Researcher: The starting design is an antibody Fv against an OmpR/PhoB-type domain-containing protein from Phytohabitans.

Target, possibly one domain of the protein: MLRWLDREVELTRLEHDFLHRLLDAPGQVLTYERLHLEVWGNQHLGRGSDIHSVVRRVRRKLAEVQAAATIHAVRGVGFRLTAA

Starting Fv: VH: QVQLTESGPGLVAPSQSLSITCTVSGFPLANYNVHWVRQPPGKGLEWLVVINAFGQIGYNSALKSRLSISKDNSKSQVFLKMNSLQTDDTAMYYCARRNAIDYWGQGTTLTVSS VL: DIELTQSPATLSVTPGDSVSLSCRASQSVSRILHWYQQKSHESPRLLIKYVSTLESGIPSRFSGSGSGTDFTLSINSVETEDFGMYFCQQSSNFRLTFGGGTKLEIK

Backbone model:
Amino acid sequence: MLRWLDREVELTRLEHDFLHRLLDAPGQVLTYERLHLEVWGNQHLGRGSDIHSVVRRVRRKLAEVQAAATIHAVRGVGFRLTAA
Amino acid sequence: QVQLTESGPGLVAPSQSLSITCTVSGFPLANYNVHWVRQPPGKGLEWLVVINAFGQIGYNSALKSRLSISKDNSKSQVFLKMNSLQTDDTAMYYCARRNAIDYWGQGTTLTVSS
Amino acid sequence: DIELTQSPATLSVTPGDSVSLSCRASQSVSRILHWYQQKSHESPRLLIKYVSTLESGIPSRFSGSGSGTDFTLSINSVETEDFGMYFCQQSSNFRLTFGGGTKLEIK
């Protein structure tokens, strides 16, 4: 469950774990390799579970609850989260 | 250098209130989660409370009624208050950074005794 | 609340032995499980985060494994500096919990 003010949306376990990892390090760039290890456990979890698909879905769900947080892609490196 | 430093009263009588300050340096407090964790003498670690980068607060449910936390990002300080102290609140009190805690303060001892 | 149960409570070994410490969660914490070392009169030190990611400056003889509810910290060839307390900690929600600890002591 992602909640921001009085709005909420369901997250899958993988979406939750991805967002949770970014929230623990706001502003820090987390590399693809780091995220694959720490969130995916270096496992392939089936269709739609790749990092870019997860990022797209988490971005959509952050927008749904109007969260003041943005996931930035750092081309060729990874992702970071910033507060608005 | 990342550093967290706790300061508190050391000795407090039962039923009184505790105020402890965590002063941080080497990182912008506004971007980090800060926790309070305590350790009674010779015992394990007990998590108390977090204030995150967004100002949201999570409490240990057994202690919630006695705890409050706030911060001042411009002063790089996090404040813990605990009411109705009892002798079993005697412990080392730490502030700590991140949910996978990468930096701990050195701790400040609280003794609750008459 | 998510309870973390560590076993054994005390582990007595000779330097050079390899050991494994167990942490069991009362419900799934996914991969959001961390390990700390604490020596006498010191603050805890993060060893491993997210099950298996070694923190910077931690010797490679430390490793972690597991997922869900069962987790293991392994020390390959224990050195004298490794004796002390070890705690697991989960942060899968905003209510952190610590295990009760395992004391690693010299035989």

How does it sit?

Modeller: All structures and binding outcomes here are computed, not measured. Numbering is sequential along each chain. Binder residues carry HC or LC, for heavy or light chain, and all others are the target's.

The HC Asn99 and HC Ala100 backbones hydrogen-bond to Asp24, while HC Phe54 rests against Trp4, Leu23, Ala69 and Ala83. Along the target's helices, LC Tyr50 lies against Arg21 and Glu38, LC Ile32 meets His20, and LC Arg31 bonds to the Leu37 backbone. This design is our first reference.

Researcher: Does changing HC alanine 100 to arginine and LC serine 28 to tyrosine improve binding?

Modeller: No, predicted binding is worse. LC Tyr28 gains a hydrogen bond to Arg13. HC Arg100 keeps the backbone bond to Asp24 but brings positive charge near Arg21, which may outweigh that gain.

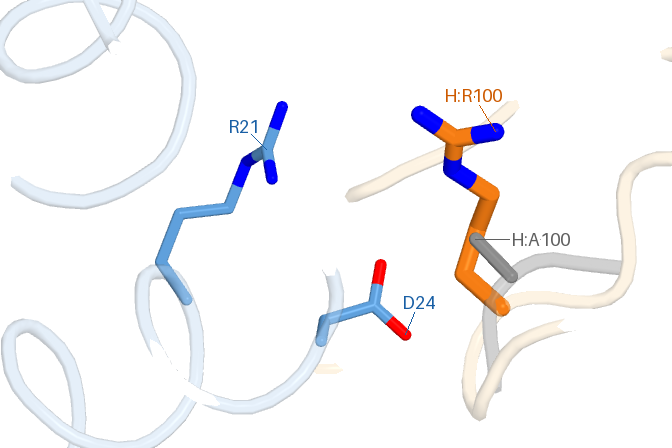
HC alanine 100 to arginine beside Arg21 and Asp24, with the old side chain gray, the new orange and target residues blue. Dashes in these pictures mark polar contacts in a single prediction; the text counts only contacts that most of the models share.

Researcher: Would LC tyrosine 50 to tryptophan with LC serine 92 to tyrosine mature affinity?

Modeller: Yes, predicted affinity improves, and this becomes the reference. LC Trp50 trades a hydrogen bond to Asp24 for packing, still covering Arg21 and Glu38. LC Tyr92 lies against His16, which serine only grazed, and adds a backbone hydrogen bond there. Either larger side chain could be responsible.

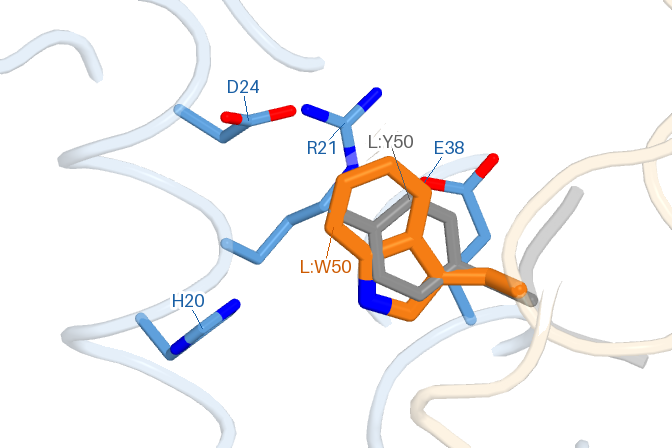
LC tyrosine 50 to tryptophan, with His20, Arg21, Asp24 and Glu38.

Researcher: What is expected from LC arginine 31 to threonine and LC phenylalanine 94 to isoleucine?

Modeller: Binding is likely much impaired relative to the reference. LC Thr31 bonds to Asp17, giving up arginine's bonds to the Leu37 and Glu38 backbones. LC Ile94 loses the ring's contact with His20. Both losses may matter.

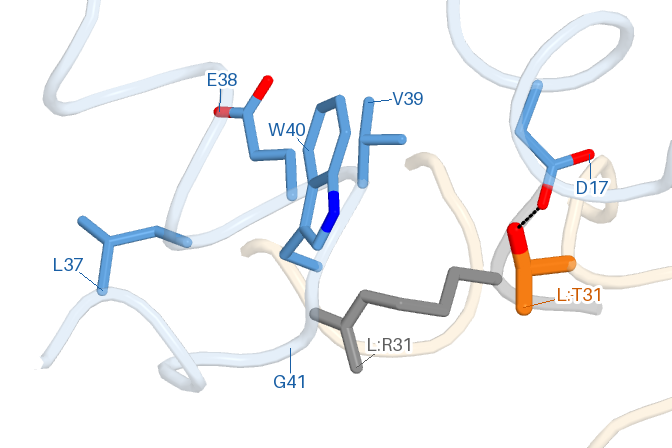
LC arginine 31 to threonine, with Asp17, Leu37, Glu38 and Gly41.

Researcher: Assess whether HC phenylalanine 54 to glutamate, LC serine 30 to arginine and LC phenylalanine 94 to tryptophan damage binding.

Modeller: They do; predicted binding suffers badly, and no reliable pose emerges. Glutamate probably suits the nonpolar Leu23 patch poorly, and arginine could repel Arg13, which LC Ser30 bonds to.

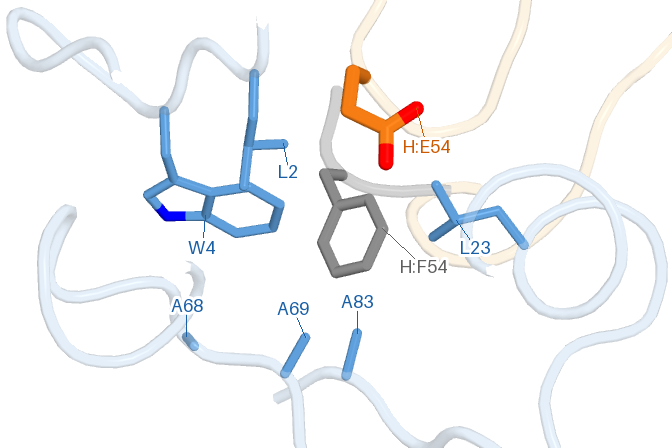
HC phenylalanine 54 to glutamate, with Trp4, Leu23, Ala69 and Ala83.

Researcher: Does HC asparagine 33 to lysine with LC arginine 31 to glutamate improve binding?

Modeller: No, it is predicted to be far worse, with no trustworthy placement. Glutamate cannot donate arginine's hydrogen bonds to the target backbone, a plausible cost, though the lysine may contribute.

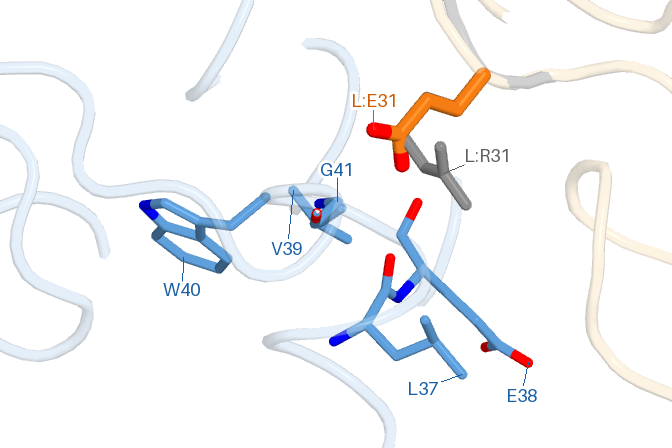
LC arginine 31 to glutamate, overlaid on the reference pose, with Leu37, Glu38 and Gly41.

Researcher: Would HC asparagine 33 to glutamine and LC tryptophan 50 to aspartate mature affinity?

Modeller: No, modelled affinity erodes sharply and the pose is uncertain. Aspartate would replace a broad ring with negative charge near Asp24 and Glu38, probably inviting repulsion.

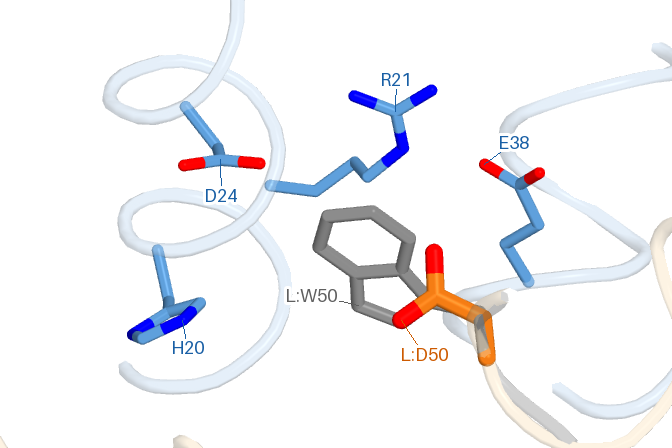
LC tryptophan 50 to aspartate, overlaid on the reference pose, with Arg21, Asp24 and Glu38.

Researcher: Give the expected outcome of HC alanine 100 to aspartate, LC lysine 49 to arginine and LC phenylalanine 94 to asparagine.

Modeller: Likely greatly impaired. LC Arg49 reaches Glu38, but LC Asn94 only brushes His20. HC Asp100 loses the backbone bond to Asp24 and sets a like charge beside it, which may unsettle the loop.

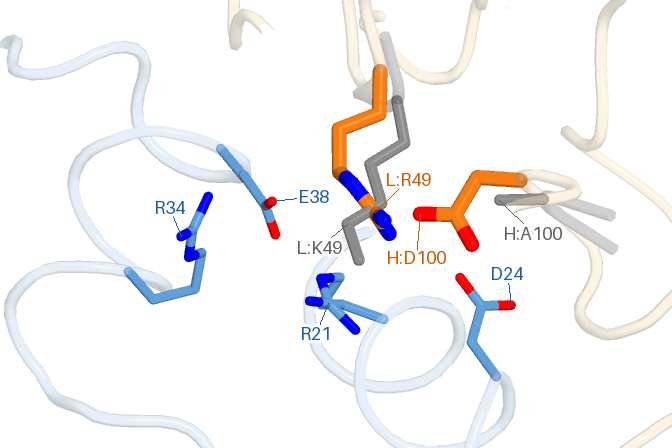
LC lysine 49 to arginine and HC alanine 100 to aspartate, with Arg21, Asp24, Arg34 and Glu38.

Researcher: Do HC phenylalanine 54 to tryptophan and LC tryptophan 50 to glutamine damage binding?

Modeller: They do, severely, in a prediction that yields no dependable pose. Glutamine may cover Arg21 and Glu38 poorly, or HC Trp54 may crowd the Leu23 patch.

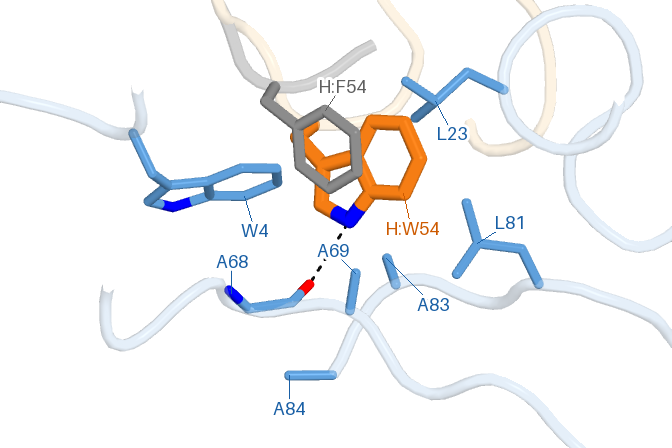
HC phenylalanine 54 to tryptophan, with Trp4, Leu23, Ala69 and Ala83.

Researcher: Do HC glutamine 56 to tyrosine, HC asparagine 99 to arginine and LC serine 52 to arginine improve binding?

Modeller: No, computed binding is far worse. HC Arg99 adds a bond to His20, the other substitutions make little contact, and LC Arg31 loses its bond to Leu37. These contacts don't explain so large a drop.

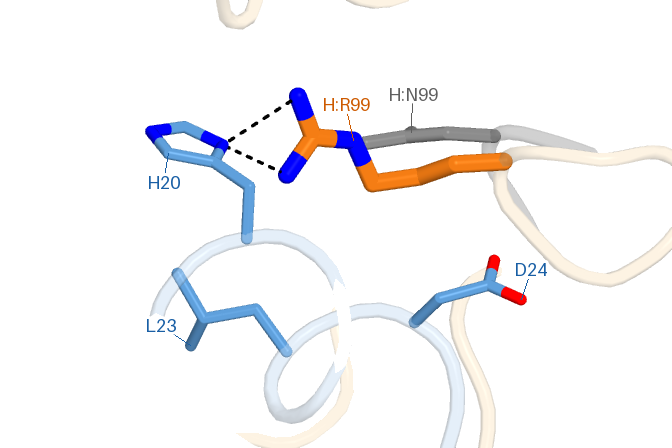
HC asparagine 99 to arginine, with His20, Leu23 and Asp24.

Researcher: Would HC asparagine 31 to phenylalanine, LC serine 52 to tryptophan and LC tyrosine 92 to valine mature affinity?

Modeller: No, predicted affinity falls steeply. HC Phe31 stays peripheral, and LC Trp52 gains contact with Leu37 and Gly41. LC Val92 still touches His16 but loses the backbone bond, while LC Arg31 releases Glu38. The lost bonds may outweigh the added packing.

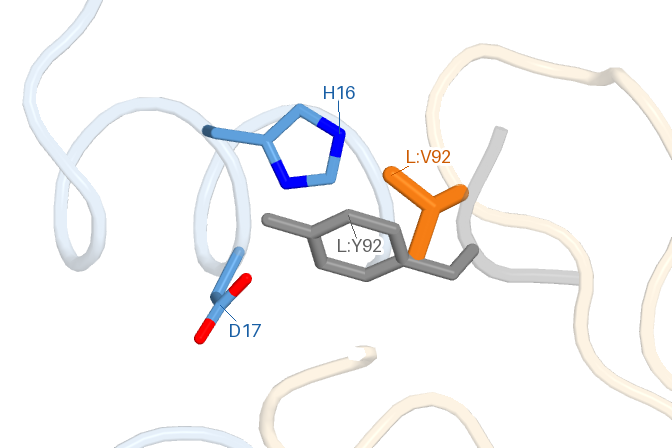
LC tyrosine 92 to valine, with His16 and Asp17.

Researcher: What is expected from HC asparagine 31 to threonine and HC alanine 100 to leucine?

Modeller: Likely impaired binding. HC Thr31 still only grazes Pro26. HC Leu100 keeps the backbone bond and presses against Asp24, while LC Thr53 loses its bond to Glu38. Nonpolar bulk may be unwelcome beside a carboxylate.

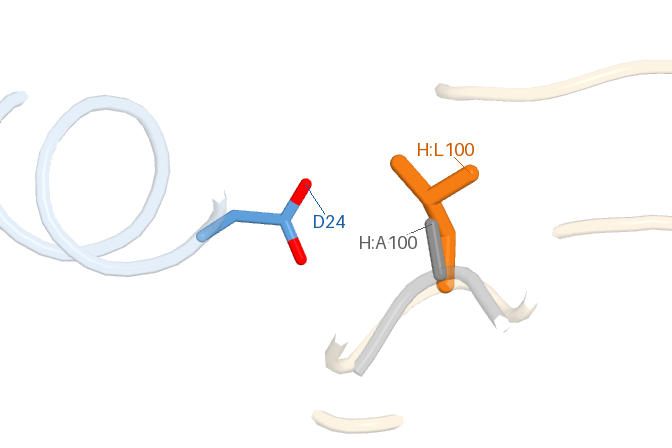
HC alanine 100 to leucine, with Asp24.

Researcher: Assess whether LC arginine 31 to glycine and LC phenylalanine 94 to tryptophan damage binding.

Modeller: They do; predicted binding suffers greatly, leaving the pose unresolved. Glycine has no side chain to reach Leu37 and Glu38, and tryptophan may fit His20 poorly. This round cannot separate the two.

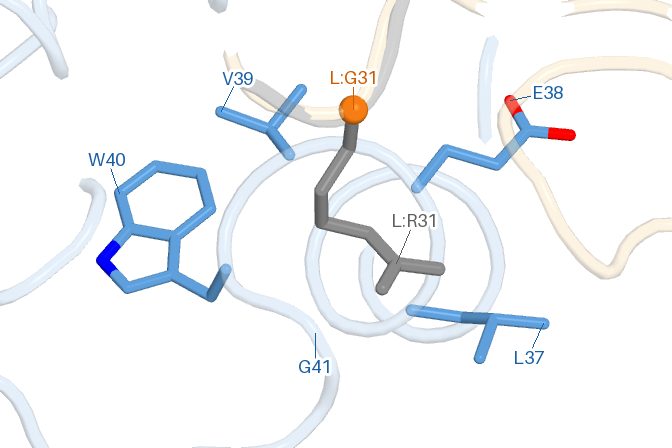
LC arginine 31 to glycine, overlaid on the reference pose, with Leu37, Glu38 and Gly41.

Researcher: Do LC serine 30 to aspartate, LC isoleucine 32 to serine and LC threonine 53 to isoleucine improve binding?

Modeller: No, modelled binding is far worse. LC Asp30 forms a salt bridge with Arg13 but sits near Asp17, which may offset it. LC Ser32 loses contact with His20, and LC Ile53 lacks the hydroxyl to bond with Glu38.

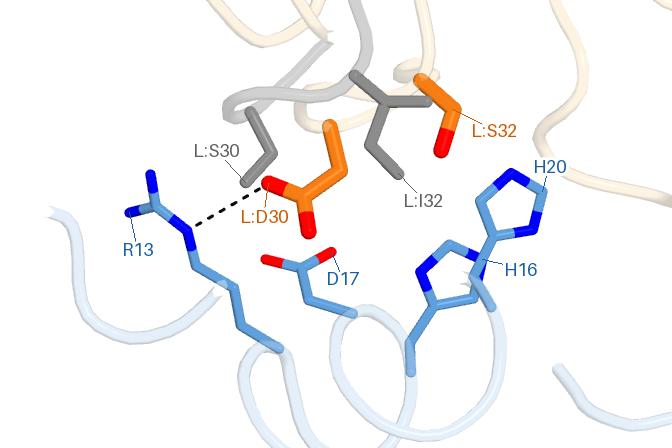
LC serine 30 to aspartate and LC isoleucine 32 to serine, with Arg13, Asp17 and His20.

Researcher: Would HC arginine 98 to lysine with LC tyrosine 92 to proline mature affinity?

Modeller: No, predicted affinity erodes heavily. HC Lys98 still touches Asp24 but loses arginine's bond to its backbone and the contact with Ala25. LC Pro92 leaves His16, perhaps because proline constrains the loop.

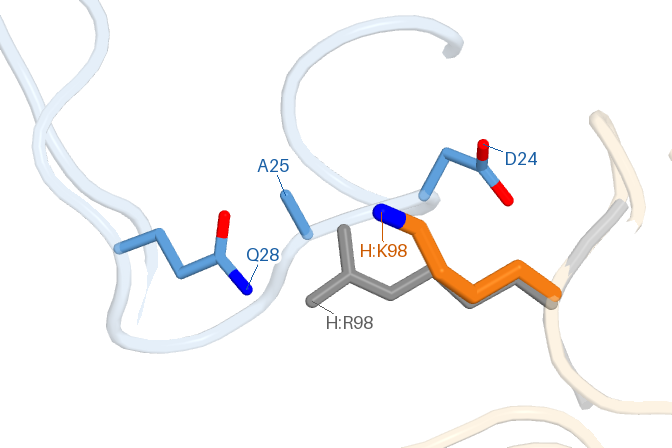
HC arginine 98 to lysine, with Asp24, Ala25 and Gln28.

Researcher: Give the expected outcome of HC asparagine 33 to glycine, HC arginine 98 to tyrosine and LC phenylalanine 94 to tryptophan.

Modeller: Likely severely impaired, with no credible placement. Losing arginine's hold on Asp24 is one possible cause. Every variant with LC Trp94 fares badly, but none isolates it.

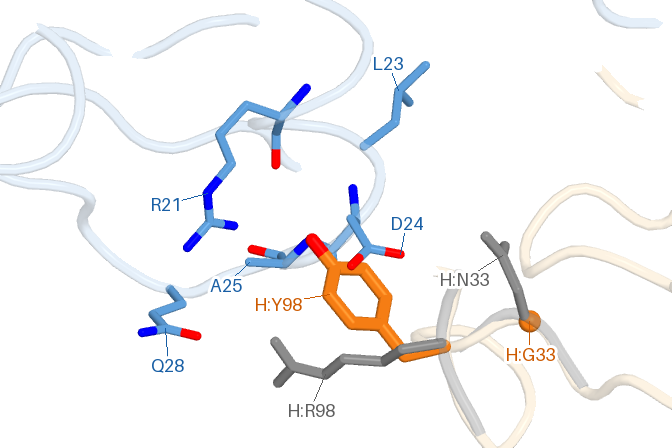
HC arginine 98 to tyrosine and HC asparagine 33 to glycine, overlaid on the reference pose, with Leu23, Asp24 and Ala25.

Researcher: Do LC tryptophan 50 to histidine and LC phenylalanine 94 to leucine damage binding?

Modeller: They do; computed binding drops sharply. LC His50 keeps Arg21 and Glu38 but loses Asp24, and LC Leu94 no longer holds His20. Both smaller side chains seem to cover too little surface.

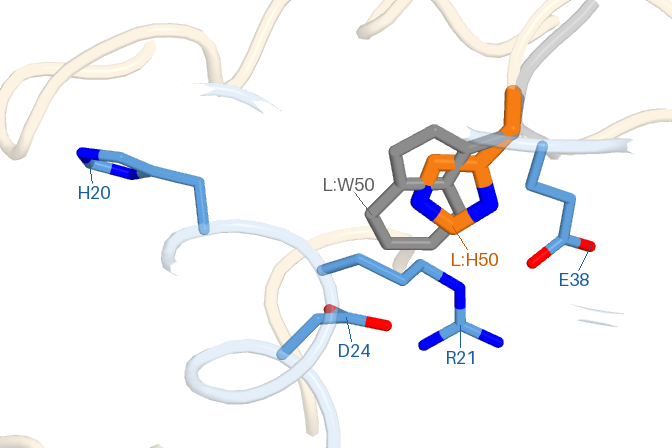
LC tryptophan 50 to histidine, with His20, Arg21, Asp24 and Glu38.

Researcher: Do LC isoleucine 32 to leucine, LC threonine 53 to serine and LC tyrosine 92 to phenylalanine improve binding?

Modeller: Yes, predicted binding improves, making this the reference. LC Leu32 now touches Asp17 as well as His20. LC Ser53 keeps the bond to Glu38, and LC Phe92 holds His16 without tyrosine's hydroxyl. Leucine's added packing may help, though the round doesn't isolate it.

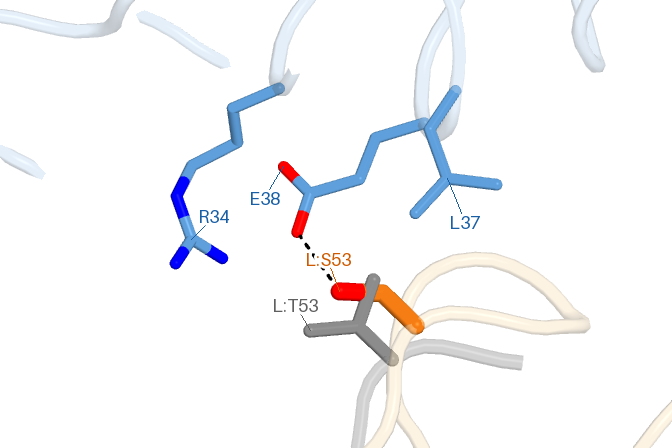
LC threonine 53 to serine, with Arg34, Leu37 and Glu38.

Researcher: Which design is best overall?

Modeller: That one, carrying LC Leu32, LC Trp50, LC Ser53 and LC Phe92. It is predicted to bind far better than the start, with a confidently modelled interface.

Its sequence: VH: QVQLTESGPGLVAPSQSLSITCTVSGFPLANYNVHWVRQPPGKGLEWLVVINAFGQIGYNSALKSRLSISKDNSKSQVFLKMNSLQTDDTAMYYCARRNAIDYWGQGTTLTVSS VL: DIELTQSPATLSVTPGDSVSLSCRASQSVSRLLHWYQQKSHESPRLLIKWVSSLESGIPSRFSGSGSGTDFTLSINSVETEDFGMYFCQQSFNFRLTFGGGTKLEIK

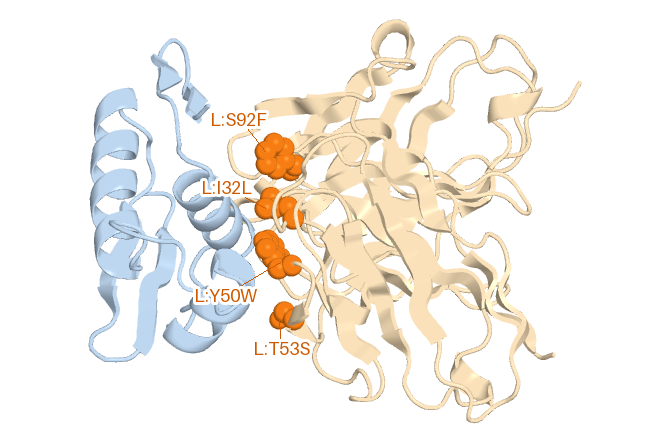
The final complex, target pale blue and binder pale orange, with side chains that differ from the start as orange spheres.

Researcher: What does this target want from a binder?

Modeller: Substitutions always come in groups here, so individual preferences are inferred. The predictions favor aromatic rings against the helices: LC Trp50 over Arg21 and Glu38, phenylalanine or tyrosine at LC 92 against His16, and LC Phe94 on His20. LC Leu32 adds packing, and HC Phe54 covers the nonpolar Leu23 patch.

They also favor LC Arg31 and HC Arg98 for bonding to the target's backbone, small hydroxyl side chains at LC 30 and LC 53 for Asp17 and Glu38, and a compact HC Ala100, whose backbone joins that of HC Asn99 in holding Asp24. They disfavor bulk or charge at HC 100, acidic groups near the target's carboxylates or nonpolar patch, and trading those rings or arginines for extra contacts elsewhere.